# Mutating a minibinder against a DUF86 domain-containing protein

The target is a DUF86 domain-containing protein from Chloroflexota.

Target sequence: MPHNEQAQSYLWDMREAAREITGFMRGIKFHEFEKNKMLRSAVERQLLIIGEAAVHISPQYRNQRPEIAWINLIGFRNVLAHEYGETLLNRVWLAATVSVPELLAGLLKLLPDDEK

Starting binder sequence: SRRARRRARKKRVFLTPRDFILENIKLTGEQKRELRAAVRESIRTGSSEALIAWLEKNLTPAQAEALKEIAASL

All structures and binding effects described here are computed predictions, and none has been measured.

## G29E/A66S

The G29E/A66S mutant is predicted to bind more tightly than the starting design. On binder helix 4, Ser66 keeps alanine's backbone hydrogen bond to target Trp93 and adds a hydrogen bond to target Thr97. Binder position 29, on helix 2, makes no lasting target contact before or after. The new hydroxyl is the likelier source of the gain, though neither mutation is tested alone. This mutant becomes the parent, the best design so far and the base for further mutations.

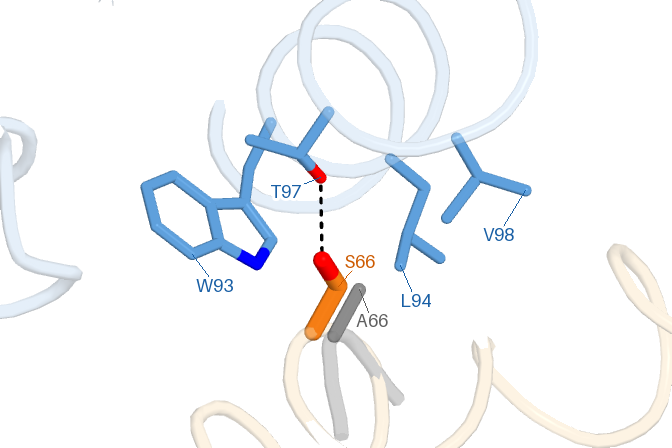
A66S beside target Trp93 and Thr97, with the old side chain gray, the new one orange and target residues blue. Only one of the repeated predictions is pictured each time, with dashes for its possible hydrogen bonds; only those that persist from model to model count as bonds in the text.

## L67F/A71L

According to the prediction, L67F/A71L makes the binder much better at holding the target. On binder helix 4, Phe67 lies against target Leu94 as leucine did, while position 71 stays out of steady contact. Elsewhere, binder Phe20 now reaches target Ala95, and binder Glu69 hydrogen-bonds to the backbone of target Phe30. The larger side chains may help indirectly by adjusting how the helices sit. Both mutations pass into the parent.

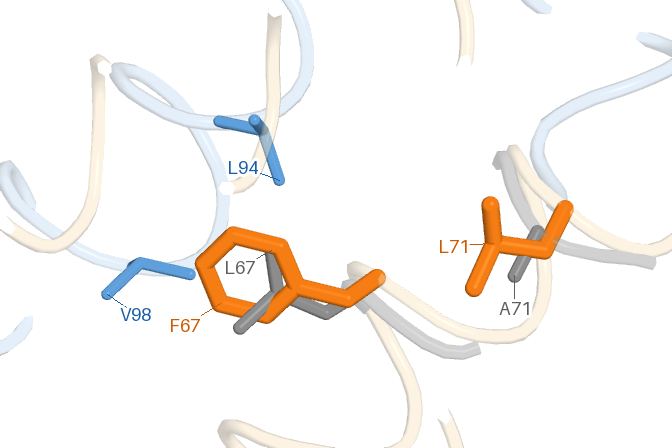
L67F/A71L with target Leu94 and Val98.

## R9A/E69D

The model says R9A/E69D weakens the interface. On binder helix 1, alanine gives up the packing and salt bridge between Arg9 and target Glu86. On helix 4, Asp69 still touches target Phe30 and Trp93 but loses the hydrogen bond to the Phe30 backbone, plausibly because it is a carbon shorter. Either loss could matter, and the parent stays.

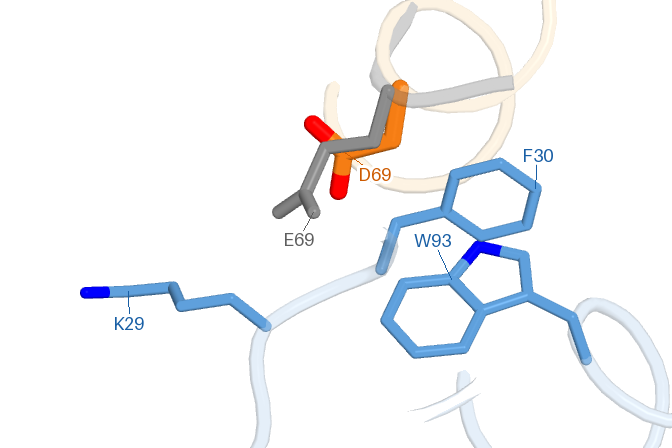
E69D with target Lys29, Phe30 and Trp93.

## P17L

The computed verdict on P17L is that it stabilizes binding. Pro17, on binder helix 1, has no steady target contact, whereas leucine reaches target Leu94. Binder Ser73 also comes to rest against target Phe30. As the only change, this mutation earns the credit, probably by burying more hydrophobic surface and perhaps by suiting the helix better than proline. Leu17 joins the parent.

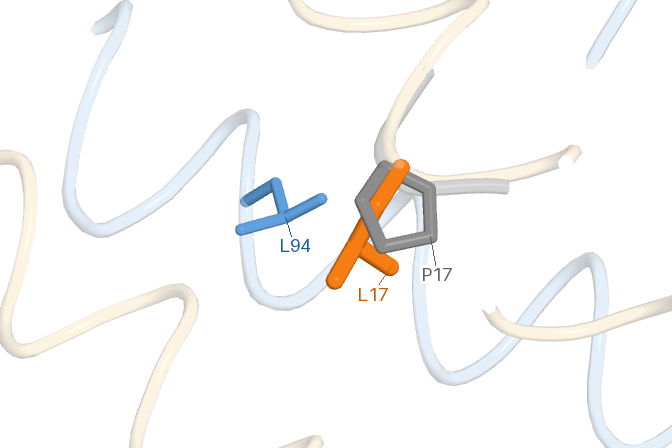
P17L with target Leu94.

## E23D/F67Y

The predicted effect of E23D/F67Y on binding is unfavorable. On binder helix 1, Asp23 keeps the backbone hydrogen bond to target Asn72 but loses glutamate's salt bridge to target Arg91. Binder Tyr67 meets target Leu94 and Val98, as Phe67 does in the current parent. The shorter acid may lack reach, or the added hydroxyl may sit poorly among nonpolar side chains. Neither mutation is kept.

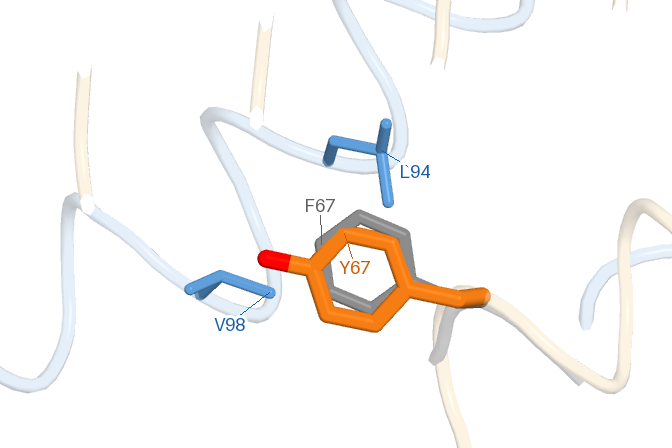
F67Y with target Leu94 and Val98.

## Q63R/E69Q

With Q63R/E69Q, the binder is expected to bind about as tightly as the parent. On binder helix 4, Arg63 turns a hydrogen bond with target Glu102 into a salt bridge. Binder Gln69 preserves the packing against target Phe30 and Trp93 and the bond to the Phe30 backbone, and also touches target Lys29. This suggests that length and hydrogen bonding matter more than charge at position 69, although the mutations could offset each other. The parent is unchanged.

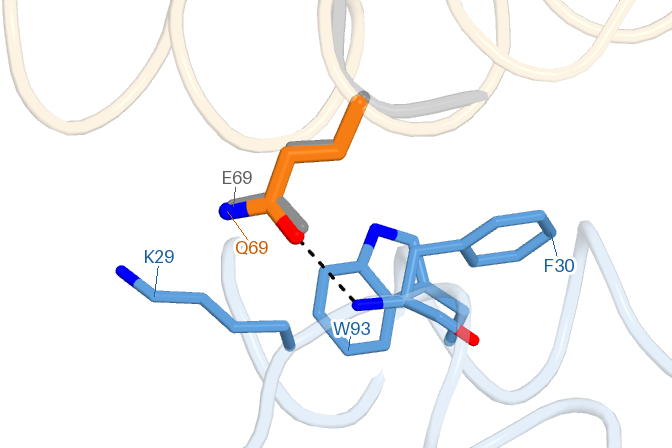
E69Q with target Lys29, Phe30 and Trp93.

## R9I/I70L

By the prediction, R9I/I70L leaves the binder far worse at holding the target. Binder Ile9 loses arginine's packing and salt bridge with target Glu86. On binder helix 4, Leu70 touches the same target residues as isoleucine: Phe30, Asn90, Trp93 and Leu94. Since R9A/E69D also removes the arginine at less cost, shape at position 70 may matter, though the contacts do not show how. The parent stays.

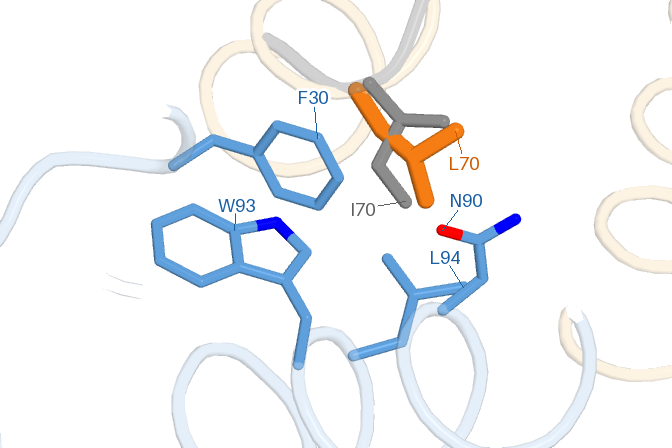
I70L with target Phe30, Asn90, Trp93 and Leu94.

## F67V/I70V

In the model, F67V/I70V greatly weakens the interface. Binder Val67 no longer reaches target Leu94 or Val98, and binder Val70 retains only target Phe30 and Trp93. The binder shifts, making some new contacts but separating its Arg9 from target Glu86 and its Thr16 from target Arg91. The valines are probably too small together to cover this hydrophobic patch, and both are dropped.

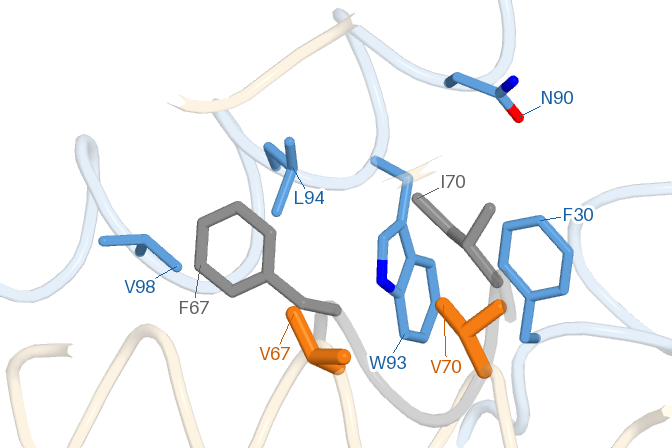
F67V/I70V with target Phe30, Asn90, Trp93, Leu94 and Val98.

## E69Y/I70M

E69Y/I70M is computed to be strongly destabilizing for binding. Binder Tyr69 lies against target Lys29 and Trp93 but loses both packing and hydrogen bonding with target Phe30. Binder Met70 keeps isoleucine's partners. Farther away, binder Phe20 leaves target Ala95, and the polar links from binder Glu23 and Gln63 to target Arg91 and Glu102 break. The pair seems to disturb the fit widely and is not kept.

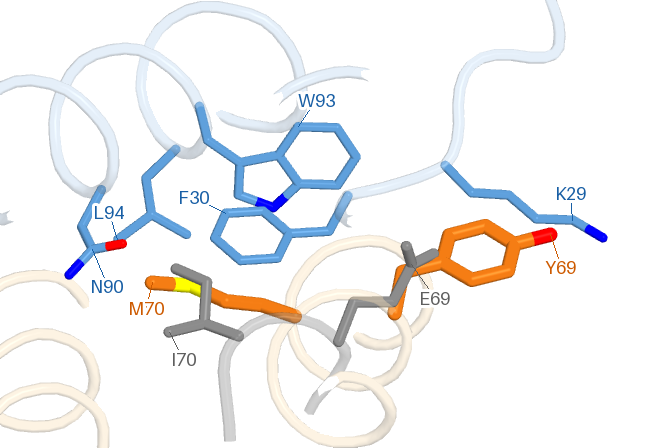
E69Y/I70M with target Lys29, Phe30, Trp93 and Leu94.

## E69H

E69H has an unfavorable predicted effect on binding. Binder His69 still rests against target Phe30 and Trp93, but the hydrogen bond to the Phe30 backbone disappears. With no second mutation to confuse matters, this suggests that packing alone does not replace that bond. The parent keeps Glu69.

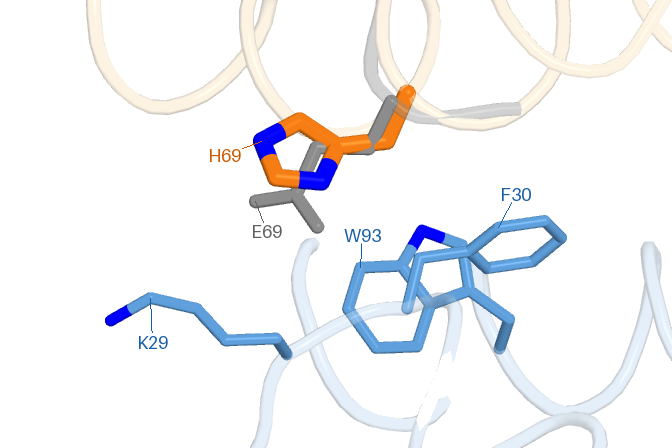
E69H with target Lys29, Phe30 and Trp93.

## T16H/E69L

The T16H/E69L mutant is predicted to bind much more loosely than the parent. On binder helix 1, His16 trades threonine's contact with target Arg91 for contacts with Thr87 and Asn90, including a hydrogen bond to the latter. Its neighbor Leu17 comes away from target Leu94. Binder Leu69, whose side chain cannot hydrogen-bond, loses target Phe30 and retains only Trp93. The new contacts apparently do not repay these losses, and the parent stays.

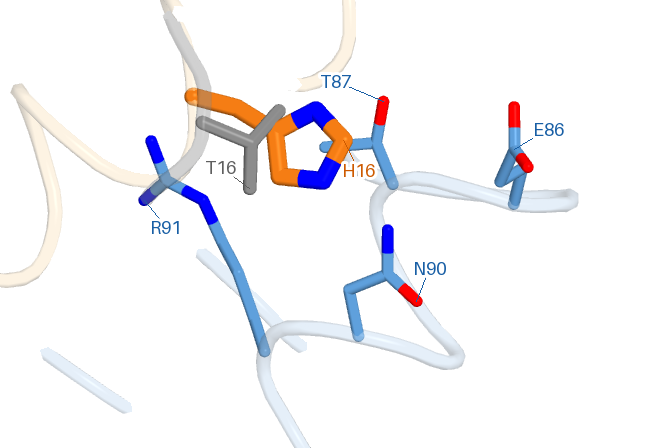
T16H with target Thr87, Asn90 and Arg91.

## V13E/E23R

According to the prediction, V13E/E23R makes the binder much worse at holding the target. Val13, on binder helix 1, only grazes target Glu86 and Asn90. Glutamate there hydrogen-bonds to Asn90 but presses a negative charge against Glu86. Binder Arg23 keeps its backbone bond to target Asn72 but cannot form a salt bridge with target Arg91. Binder Thr16 and Leu17 also lose their packing. Mismatched charge is a likely cause, and neither mutation is kept.

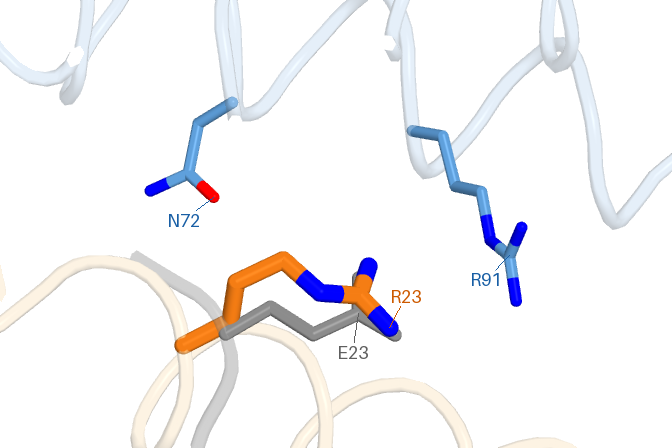
E23R with target Asn72 and Arg91.

## S66P/E69K

The model gives S66P/E69K a weaker interface than the parent. Binder Pro66 keeps the backbone bond to target Trp93 and nestles against Trp93, Thr97 and Val98, but lacks serine's hydrogen bond to Thr97. Binder Lys69 touches target Phe30 and Trp93 without bonding to the Phe30 backbone. The extra packing seems a poor exchange for the polar contacts, and the parent stands.

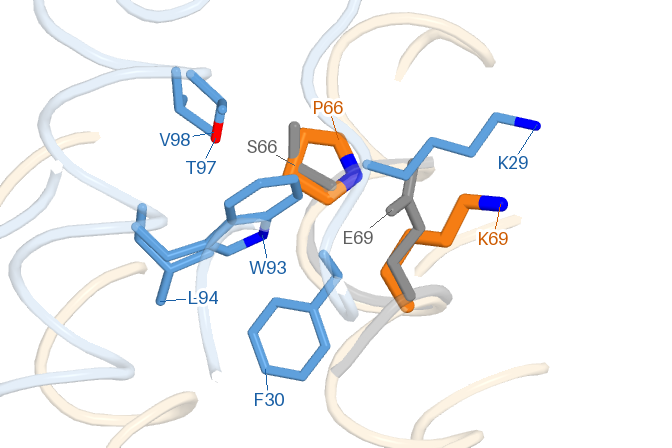
S66P/E69K with target Phe30, Trp93, Thr97 and Val98.

## R9K/F20L

The computed verdict is that R9K/F20L strongly destabilizes binding. Binder Lys9 touches target Glu86 but loses the salt bridge despite keeping the charge. On binder helix 1, Phe20 spans target Leu94, Ala95 and Val98, whereas leucine meets Arg91 and Leu94. Binder Leu17 also loses its packing, and binder Glu23 its salt bridge. The aromatic ring may help seat the whole helix, though its role is not isolated. Both mutations are dropped.

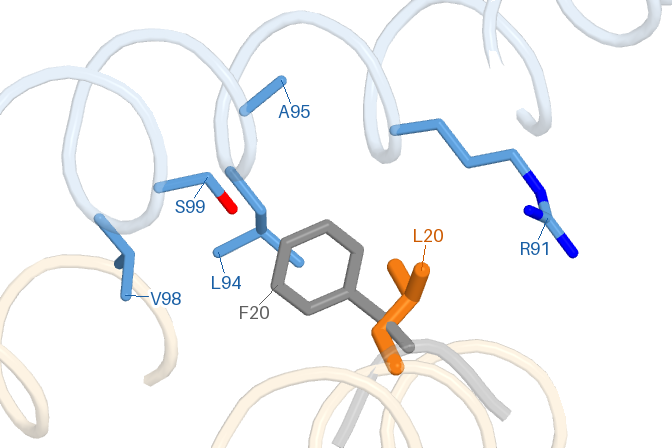
F20L with target Arg91, Leu94, Ala95 and Val98.

## T16E/E69W

The predicted effect of T16E/E69W on binding is highly unfavorable. In the parent, binder Thr16 touches target Arg91, and binder Glu69 engages target Phe30 and Trp93. The mutant cannot be placed reliably on the target, so contacts cannot explain the result. The parent stays.

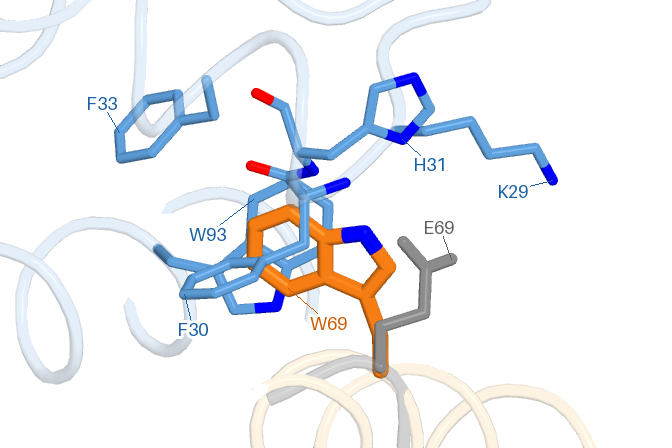
E69W laid onto the parent's pose, with target Lys29, Phe30, His31, Phe33 and Trp93.

## E69R/I70T

With E69R/I70T, the binder is expected to bind far more loosely. Binder Arg69 and Thr70 only brush the surface around target Phe30 and Trp93. The hydrogen bond to the Phe30 backbone is gone, as is the one from binder Gln63 to target Glu102. A long cation beside a small polar residue probably suits this aromatic patch poorly. Neither mutation is kept.

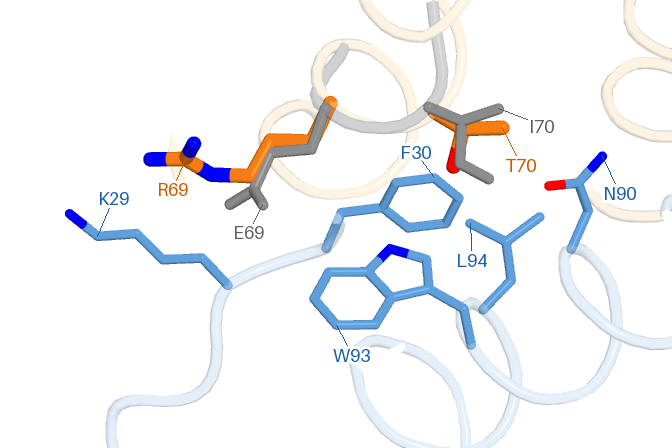
E69R/I70T with target Phe30, Asn90, Trp93 and Leu94.

## P17L/G29E/A66S/L67F/A71L

The best design overall carries P17L/G29E/A66S/L67F/A71L. It is predicted to bind far better than the starting design, and its interface is modelled with confidence.

Final binder sequence: SRRARRRARKKRVFLTLRDFILENIKLTEEQKRELRAAVRESIRTGSSEALIAWLEKNLTPAQAESFKEILASL

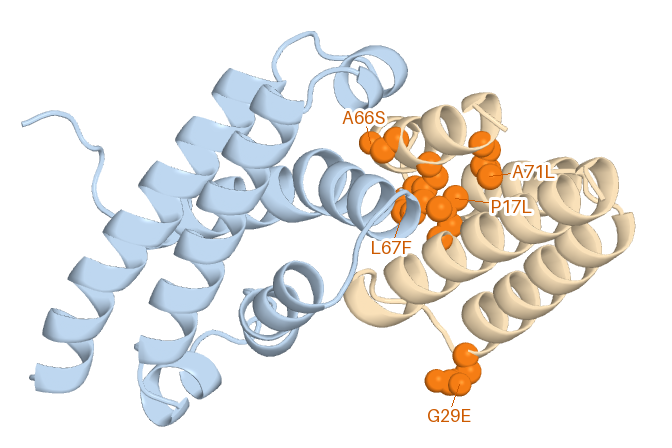
The whole final complex, with the target pale blue, the binder pale orange and side chains that differ from the start as orange spheres.

## What this target wants from a binder

The predictions favor close hydrophobic cover over target Phe30, Trp93, Leu94, Ala95 and Val98. Binder helix 1 supplies Leu17 and the aromatic Phe20, while helix 4 supplies Phe67 and the branched Ile70. Every mutant that replaces Ile70 fares much worse, though each also carries another mutation. Binder Glu29 and Leu71 are carried along without separate evidence of benefit.

Around this core, the predictions favor polar side chains with suitable reach. Binder Arg9 pairs with target Glu86, and binder Glu23 with target Arg91. Binder Asn24, Gln63 and Ser66 hydrogen-bond to target Asn72, Glu102 and Thr97, respectively. Binder position 69 does best with glutamate, or perhaps glutamine, the only residues tried that bond to the backbone of target Phe30.

The predictions argue against shrinking the core side chains, placing like charges near target Glu86 or Arg91, and giving up the hydrogen bond at binder position 69. Even swaps that preserve charge, such as glutamate to aspartate or arginine to lysine, can lose a modelled polar contact.